Target, a bacterial addiction module antidote protein of the HigA family (possibly one domain of it): MIHEPLHPGEIIKELCINATGLTVTQVAKKLGVDRTTFSRLINGHAGISPEMAVRLSIALETPAAMWMNLQRDFDLYKAEKRRKKLRVEKITQAAA

Starting antibody Fv: VH: QVQLQQSGAEVKKPGESLKISCEASGYDFSKRWIGWVRQMPGKGLEWMGIILVLVWQIRYSPPFQGQVTITADRSITTAYLEWSSLKASDTAMYYCARGKSLLSFRFFDPWGQGTLVTVSS VL: DIQMTQSPDSLAVSLGERATINCESSQTLFNSNLGKNLLAWYQQKPGQPPKLLISWASTRASGVPDRFSGSGSGTSFTLTISSLQAEDVAVYYCQQSFTWRLTFGQGTRLEIK

A model of the two together, with the target as the first chain:
Amino acid sequence: MIHEPLHPGEIIKELCINATGLTVTQVAKKLGVDRTTFSRLINGHAGISPEMAVRLSIALETPAAMWMNLQRDFDLYKAEKRRKKLRVEKITQAAA
Amino acid sequence: QVQLQQSGAEVKKPGESLKISCEASGYDFSKRWIGWVRQMPGKGLEWMGIILVLVWQIRYSPPFQGQVTITADRSITTAYLEWSSLKASDTAMYYCARGKSLLSFRFFDPWGQGTLVTVSS
Amino acid sequence: DIQMTQSPDSLAVSLGERATINCESSQTLFNSNLGKNLLAWYQQKPGQPPKLLISWASTRASGVPDRFSGSGSGTSFTLTISSLQAEDVAVYYCQQSFTWRLTFGQGTRLEIK
Repeated sequence: MIHEPLHPGEIIKELCINATGLTVTQVAKKLGVDRTTFSRLINGHAGISPEMAVRLSIALETPAAMWMNLQRDFDLYKAEKRRKKLRVEKITQAAA
Repeated sequence: QVQLQQSGAEVKKPGESLKISCEASGYDFSKRWIGWVRQMPGKGLEWMGIILVLVWQIRYSPPFQGQVTITADRSITTAYLEWSSLKASDTAMYYCARGKSLLSFRFFDPWGQGTLVTVSS
Repeated sequence: DIQMTQSPDSLAVSLGERATINCESSQTLFNSNLGKNLLAWYQQKPGQPPKLLISWASTRASGVPDRFSGSGSGTSFTLTISSLQAEDVAVYYCQQSFTWRLTFGQGTRLEIK
């Protein structure tokens, strides 16, 4: 069973809000960011920056790279859906 | 069809190590929690800990923190429960169970068939 | 951590009669973000793994007969079997999932009288 990747914001919302009962304001404070910054993240209006990945890694005791991998996988999935519309030629052959 | 297939029964001596497995099939392994539950002979159910592979979140119930290690191998869709040094008091049935909903540790369905571990001198 | 206390510890009920099992939590299980009580009921028949019966305090899992119902809110919850059948002989566990530190009640053994 292959499922499309979840938006990283959905995963963060589940772990930080739904799982804890904390409010958006309380979680933003614990992460050391503006409420608006965190709200945009969990609502899918912003991606995980490297700094946010570090903040999440501290708060949730996870490797920061795992958060960057989630963002990468999501972004690549979206980009791959447009593969057929991209006009790209191979460049792996060297000119003789 | 969603299945959790656990490794077979084990008979061990105190001080030995052990790693039991829970092989998952029929769903996206990394996006649902797997939990481990101990049931000592004639006793009730005890949550040991839970893992979400997608973000490598591992949460141990306090009595089990430092007593066991929960891991997983995403490439073979298998979760593991490991002891570095077994005690006679580790004699129990061990179940794995899958989170019923994506990313949610609220409810568990289905459960594995169980692995009986017997530790005796 | 949240303590879960079931009553009674064991119960004998005649076939076709009502069985009632209670579960009390040491704090509320109502999650205001979700608007739901985070309480489950599991059934464990002899020699079998546990099986999910009720989620969200009152929602029957797929394939669970209508005679099983869950009720309650906050700190007090009830599992009711409206007409006991022979196959209902089992140990029943409540479980809270208000936090990731999941806990079971001690279990209630149900037998035919």

The target site combines helical residues (I11, E14, L15, I17–T20, A59, L60, M66, W67, L70) with loop residues (E4–L6, G21, L22, E61–P63). Initially, heavy-chain CDR-H2 covers I11, L60, T62, M66, W67 and L70, while CDR-H3 meets L6, I11, E14, N18 and A19. Numbering is sequential along each chain. All structures and outcomes are computed, not measured. Each step is compared with the working design, the best one up to that point.

## Step 1: light-chain T99V

Light-chain T99V is predicted to be neutral for binding. In CDR-L3, threonine and the similarly shaped valine both only graze target A19, so the hydroxyl appears to contribute little. Threonine stays.

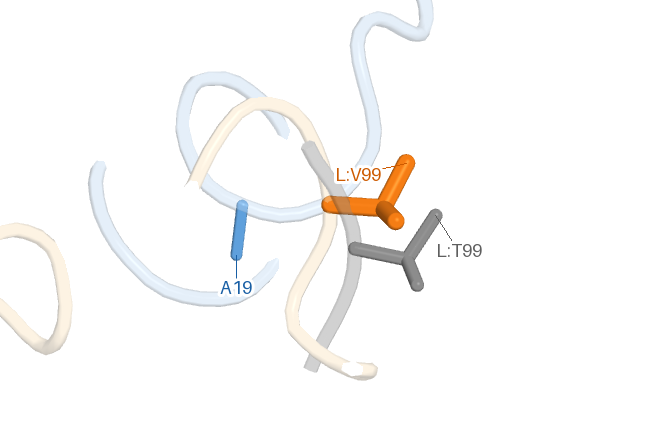
Light-chain T99V beside target A19, with the old side chain in gray, the new one in orange and target residues in blue. Only one of the repeated predictions is pictured each time, with dashes for its possible hydrogen bonds; only those that persist from model to model count as bonds in the text.

## Step 2: light-chain N33L

Light-chain N33L pushes predicted binding sharply downward and is discarded. The CDR-L1 asparagine lies in light contact with target I17, N18, G21 and L22, whereas the leucine variant cannot be placed reliably on the target. This helix end may require a small polar partner.

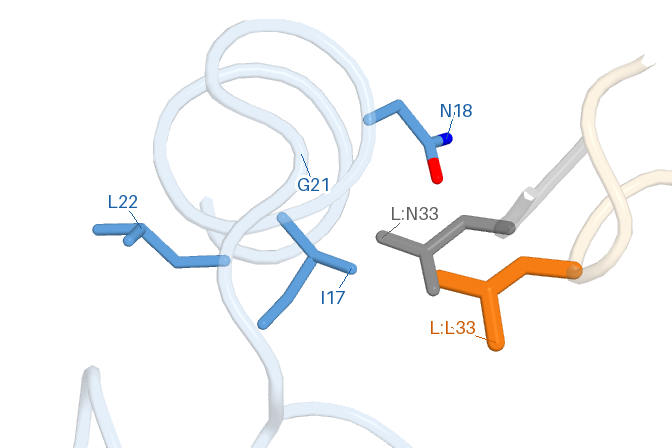
Light-chain N33L with target I17, N18, G21 and L22.

## Step 3: light-chain T99G

Introduced into this binder, light-chain T99G is a large improvement for predicted binding and enters the working design. Position 99 still only skims target A19, but contacts form elsewhere: heavy-chain L52 packs against target L15, heavy-chain W56 meets P63, and heavy-chain R59 makes a salt bridge with E61. Removing a side chain that branches next to the backbone, as threonine and valine do, may let the Fv seat better.

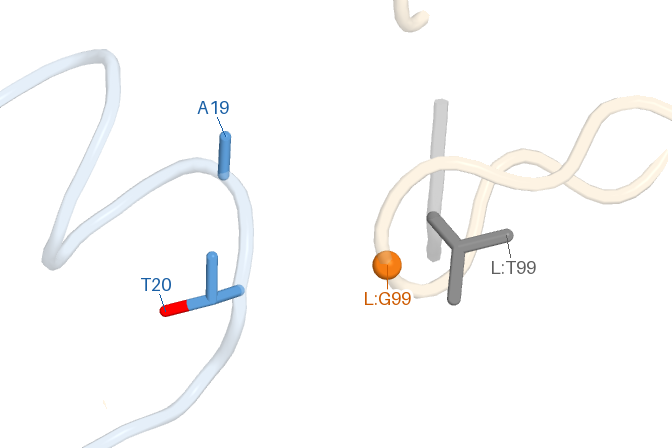
Light-chain T99G with target A19 and T20.

## Step 4: heavy-chain K31L

With heavy-chain K31L, the Fv is expected to bind about as tightly as the working design. The CDR-H1 lysine rests against target L6, which leucine scarcely reaches. The heavy-chain R59 salt bridge and the packing of light-chain W100 on target L15 and T20 also lapse, so the contacts do not explain the even result. Lysine stays.

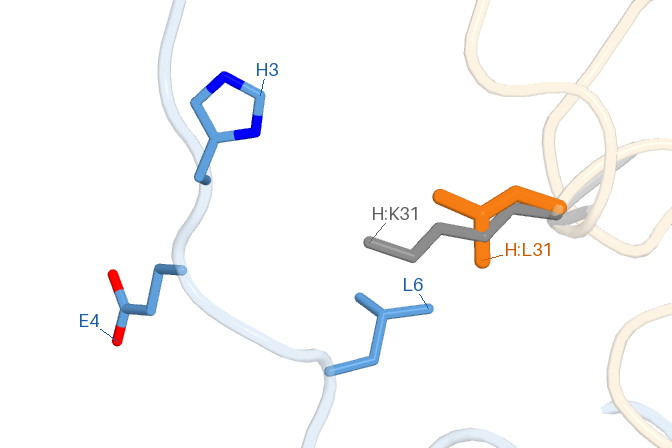
Heavy-chain K31L with target H3, E4 and L6.

## Step 5: heavy-chain S104G

Heavy-chain S104G is unfavorable for predicted binding and is dropped. Both residues have only marginal contact with target E14, and heavy-chain L102 even gains packing against target L6. The contacts offer no explanation, although serine may help hold CDR-H3 in shape.

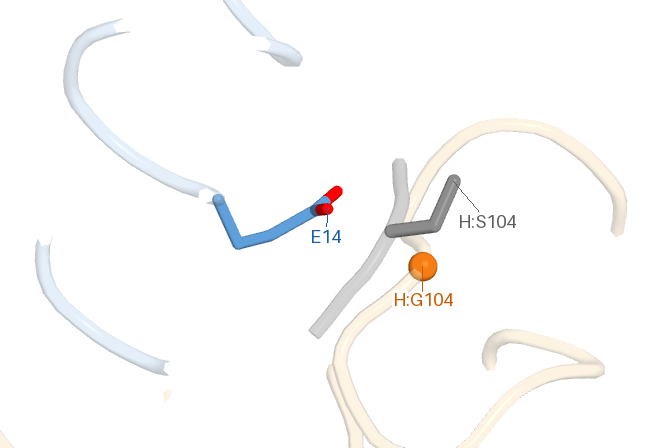
Heavy-chain S104G beside target E14.

## Step 6: heavy-chain Q57D/light-chain N33Y

Heavy-chain Q57D/light-chain N33Y drives modelled binding far downward, and neither is kept. In the working design, heavy-chain Q57 hydrogen-bonds to the target L60 backbone and lies against T62, while light-chain N33 now hydrogen-bonds to the backbone of target I17, G21 and L22. The variant has no dependable pose. Either replacement could be responsible, though step 2 already shows that position 33 is sensitive.

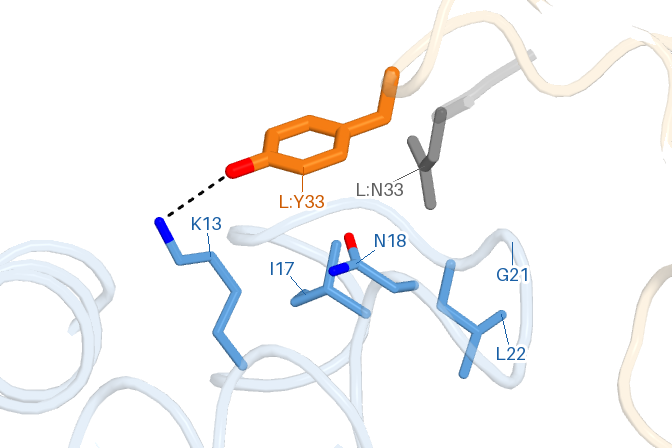
Light-chain N33Y with target K13, I17, N18, G21 and L22.

## Step 7: heavy-chain L103V

In this binder, heavy-chain L103V is a neutral change for predicted binding. The shorter CDR-H3 side chain retains target I11 and E14 but gives up L6. Heavy-chain L102 takes over L6 and heavy-chain W33 reaches L15, perhaps offsetting lost contacts with target G21, E61 and L70. Leucine stays.

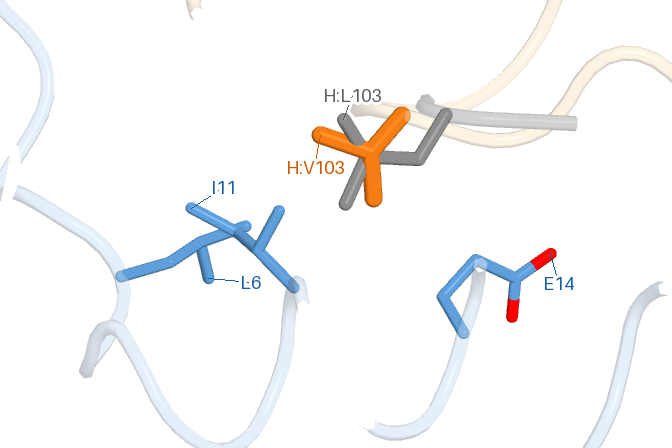
Heavy-chain L103V with target L6, I11 and E14.

## Step 8: light-chain L34D/W100Y

With light-chain L34D/W100Y, the Fv is predicted to bind more tightly, and both replacements join the working design. In CDR-L3, tryptophan packs against target L15 and T20; tyrosine hydrogen-bonds to the L15 backbone and covers A19 and T20. In CDR-L1, aspartate largely withdraws from target N18, against which leucine was packed. Heavy-chain R106 gains packing there, as does heavy-chain W33 at target L15. A ring bearing a hydroxyl plausibly suits this mix of nonpolar surface and accessible backbone, but the two replacements cannot be credited separately.

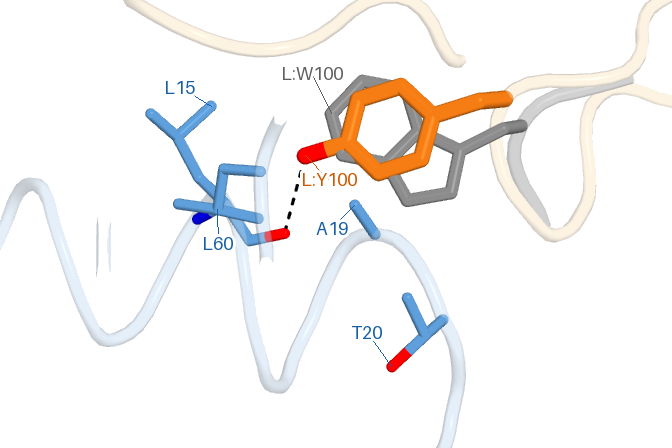
Light-chain W100Y with target L15, A19, T20 and L60.

## Step 9: heavy-chain L54I

Heavy-chain L54I is neutral for computed binding. In CDR-H2, leucine spans target I11 and L70, while isoleucine holds only L70. This hydrophobic patch seems to accept either shape, and leucine is retained.

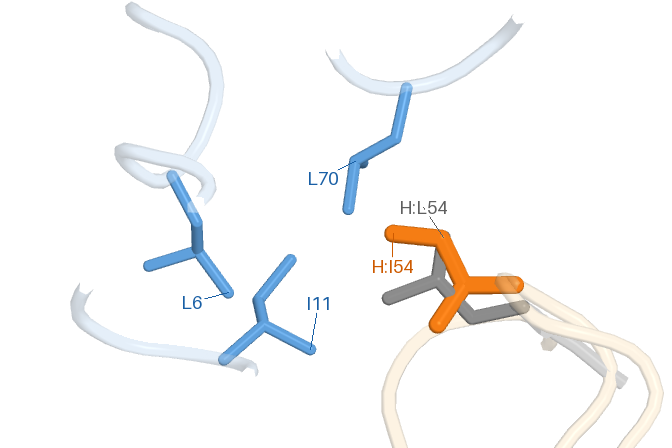
Heavy-chain L54I with target L6, I11 and L70.

## Step 10: heavy-chain L103H/R106K

Heavy-chain L103H/R106K pushes predicted binding steeply downward and is rejected. Histidine exchanges leucine's packing against target L6, I11 and E14 for a hydrogen bond and packing with E10. Lysine merely brushes target A19, losing arginine's salt bridge with E14 and its hold on N18. CDR-H2 also loses contacts with target L15, P63 and L70, despite new ones from heavy-chain Q57 and light-chain Y100. The Fv appears to shift, and either replacement may be the cause.

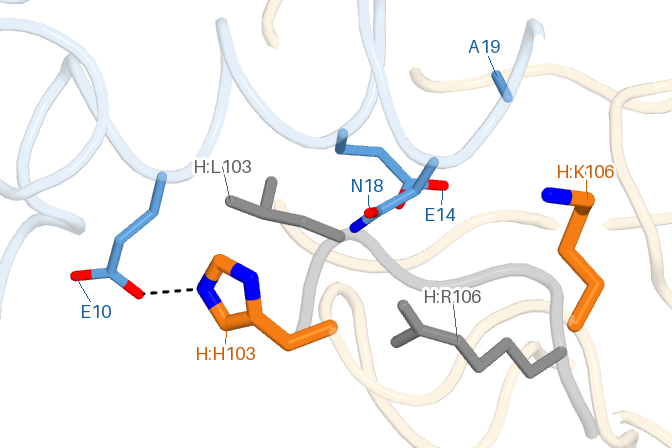
Heavy-chain L103H/R106K with target E10, E14, N18 and A19, the old binder superimposed on the new pose.

## Step 11: heavy-chain Q57M

Introduced into this binder, heavy-chain Q57M is an improvement for predicted binding and is carried forward. Methionine replaces glutamine's hydrogen bond to the target L60 backbone with packing against L60, and keeps the T62 contact. The gain comes despite loss of the salt bridge between heavy-chain R59 and target E61, suggesting that nonpolar coverage is worth more here than these polar contacts.

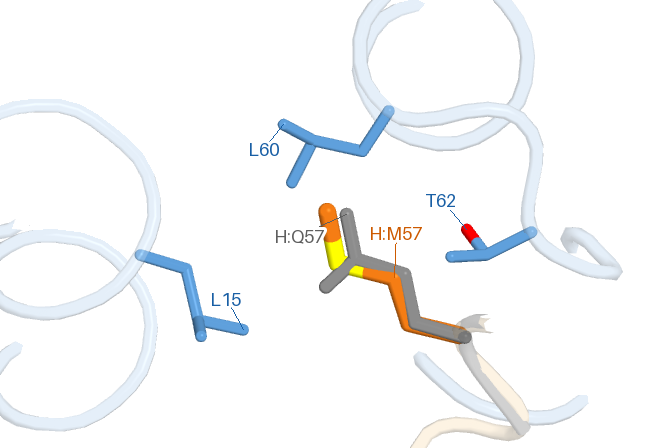
Heavy-chain Q57M with target L15, L60 and T62.

## Step 12: heavy-chain S104A/light-chain Y100H

With heavy-chain S104A/light-chain Y100H, the Fv is expected to bind more loosely, so neither is adopted. Alanine, like serine, hardly meets target E14. Histidine packs against target L15 and A19 but lacks tyrosine's backbone hydrogen bond and T20 contact. Its shorter reach may matter, although step 5 shows that losing the serine can be costly by itself.

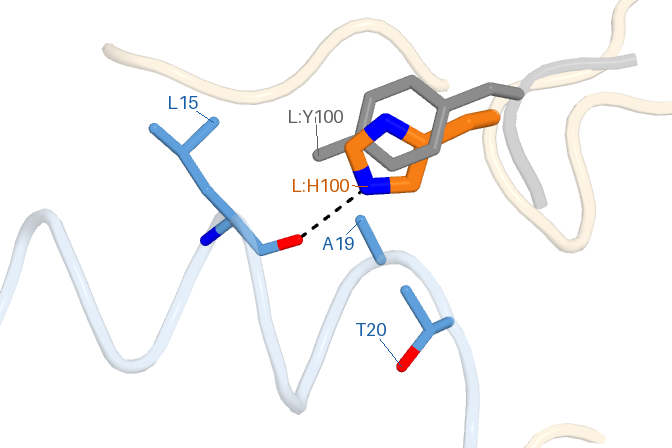
Light-chain Y100H with target L15, A19 and T20.

## Step 13: light-chain F98L

Light-chain F98L is predicted to be neutral for binding. The CDR-L3 phenylalanine only grazes target T20, and leucine makes no lasting contact, consistent with a peripheral position. Phenylalanine stays.

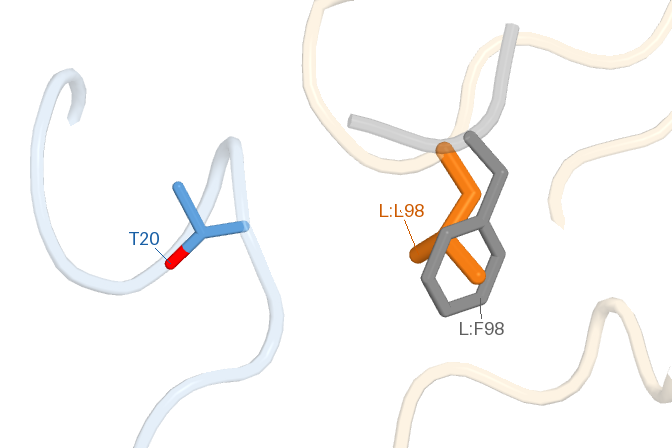
Light-chain F98L beside target T20.

## Step 14: heavy-chain V55I

Heavy-chain V55I leaves modelled binding essentially where it is. Isoleucine preserves this CDR-H2 position's packing against target W67 and L70 and also reaches L15. Valine, which is retained, apparently covers the patch well enough.

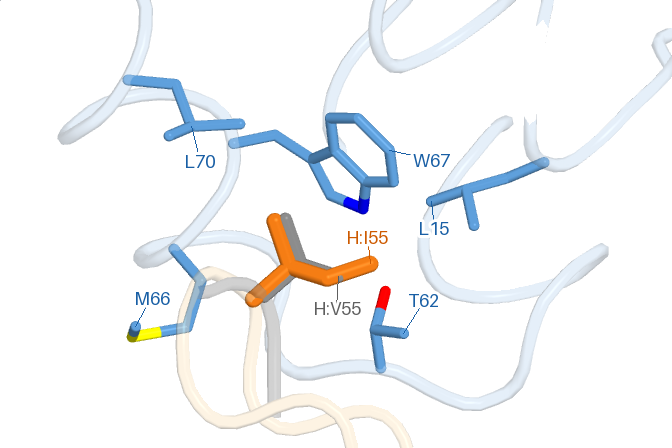
Heavy-chain V55I with target L15, T62, M66, W67 and L70.

## Step 15: light-chain G99E

In this binder, light-chain G99E is a neutral change for predicted binding and is not adopted. Glycine by now forms a backbone-to-backbone hydrogen bond with target A19, whereas glutamate has no persistent contact. Contacts with target N18, T20 and L60 also lapse, while heavy-chain M57 gains L15. These changes do not explain the tolerance, but glutamate, like glycine, lacks the branch next to the backbone found in threonine and valine.

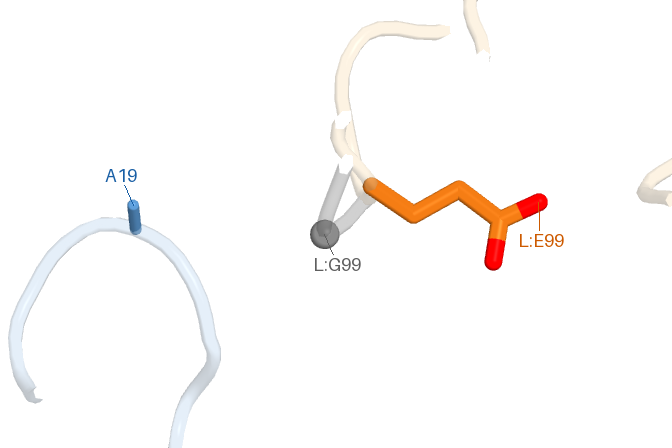
Light-chain G99E beside target A19.

## Step 16: heavy-chain L52I

With heavy-chain L52I, the Fv is predicted to bind more loosely, and leucine stays. The CDR-H2 leucine sits against target L15, which isoleucine scarcely contacts. Since the two are isomers, the loss probably reflects shape: leucine branches farther out, where it can meet L15.

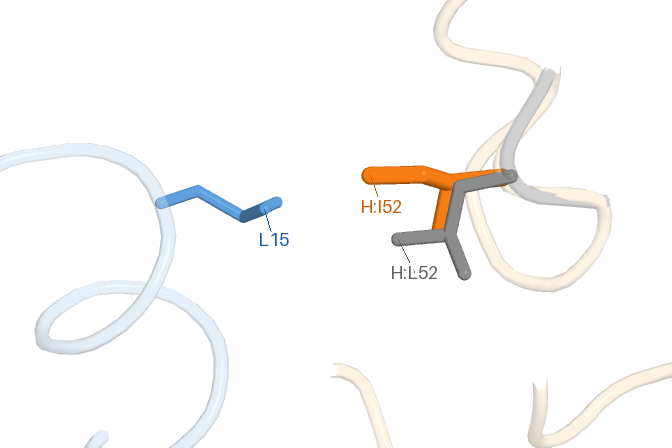
Heavy-chain L52I beside target L15.

## Step 17: heavy-chain M57L/light-chain G35K

Heavy-chain M57L/light-chain G35K is neutral for computed binding, and neither is kept. Leucine maintains packing against target L60 and T62 and adds L15, while the salt bridge from heavy-chain R59 to target E61 returns. Neither residue at CDR-L1 position 35 engages the target steadily. Unless opposing effects cancel, leucine serves about as well as methionine.

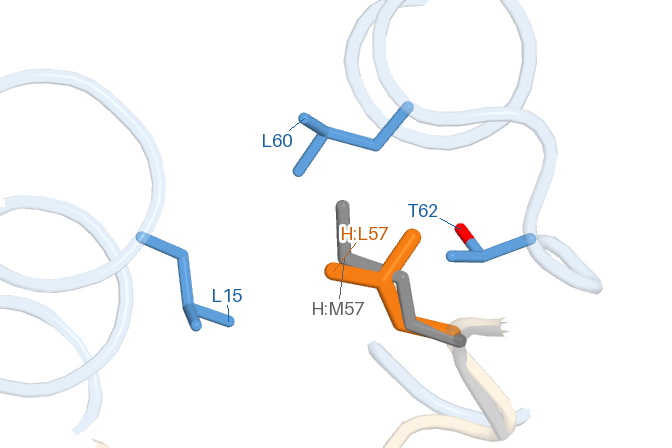
Heavy-chain M57L with target L15, L60 and T62.

## Step 18: heavy-chain S104F/R106I

Heavy-chain S104F/R106I pushes predicted binding downward and is discarded. Phenylalanine stays as marginal to target E14 as serine, while isoleucine loses arginine's hydrogen bond to the N18 backbone and leaves the interface. Light-chain Y100 also loses target T20, and new heavy-chain packing against L6, L15 and N18 apparently does not compensate. Either replacement could account for the decline.

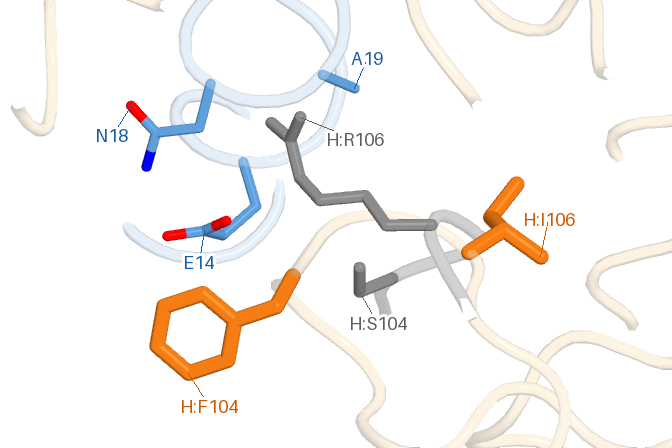
Heavy-chain S104F/R106I with target E14, N18 and A19.

## Final design and target preferences

The best design comes from step 11 and carries light-chain L34D/T99G/W100Y and heavy-chain Q57M. Its interface is modelled with confidence, and its predicted binding is far better than that of the starting Fv.

Final sequence: VH: QVQLQQSGAEVKKPGESLKISCEASGYDFSKRWIGWVRQMPGKGLEWMGIILVLVWMIRYSPPFQGQVTITADRSITTAYLEWSSLKASDTAMYYCARGKSLLSFRFFDPWGQGTLVTVSS VL: DIQMTQSPDSLAVSLGERATINCESSQTLFNSNDGKNLLAWYQQKPGQPPKLLISWASTRASGVPDRFSGSGSGTSFTLTISSLQAEDVAVYYCQQSFGYRLTFGQGTRLEIK

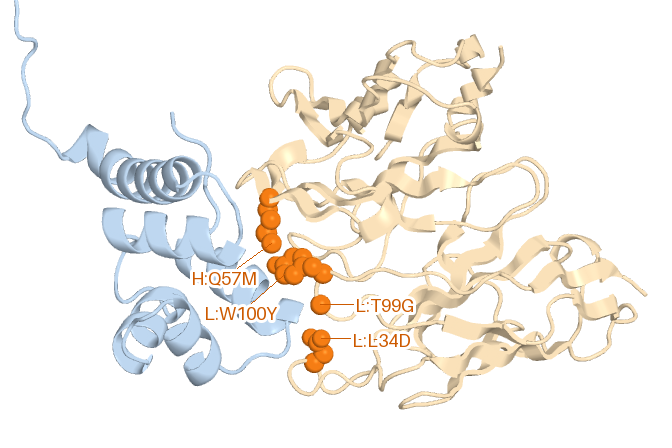
The final complex, with the target in pale blue, the binder in pale orange and side chains that differ from the start as orange spheres.

The predictions favor nonpolar heavy-chain coverage of the target's hydrophobic face: leucine at 52 against L15, methionine or probably leucine at 57 against L60 and T62, and aliphatic residues at 54, 55 and 103 against L6, I11, W67 and L70. The latter three positions tolerate small changes in shape, whereas 52 disfavors isoleucine. The salt bridge to target E61 appears dispensable.

Along target L15–G21, the predictions favor hydrogen bonds to the backbone, supplied by light-chain N31, N33 and Y100 and heavy-chain R106. Y100 is supported only together with light-chain D34, and R106 only by paired replacements. Light-chain position 99 does well with glycine, tolerates glutamate, and fares much worse with threonine or valine. The predictions also argue against bulky hydrophobic residues at light-chain 33 and against replacing heavy-chain S104, since every variant lacking that serine fares worse despite its slight contact with the target.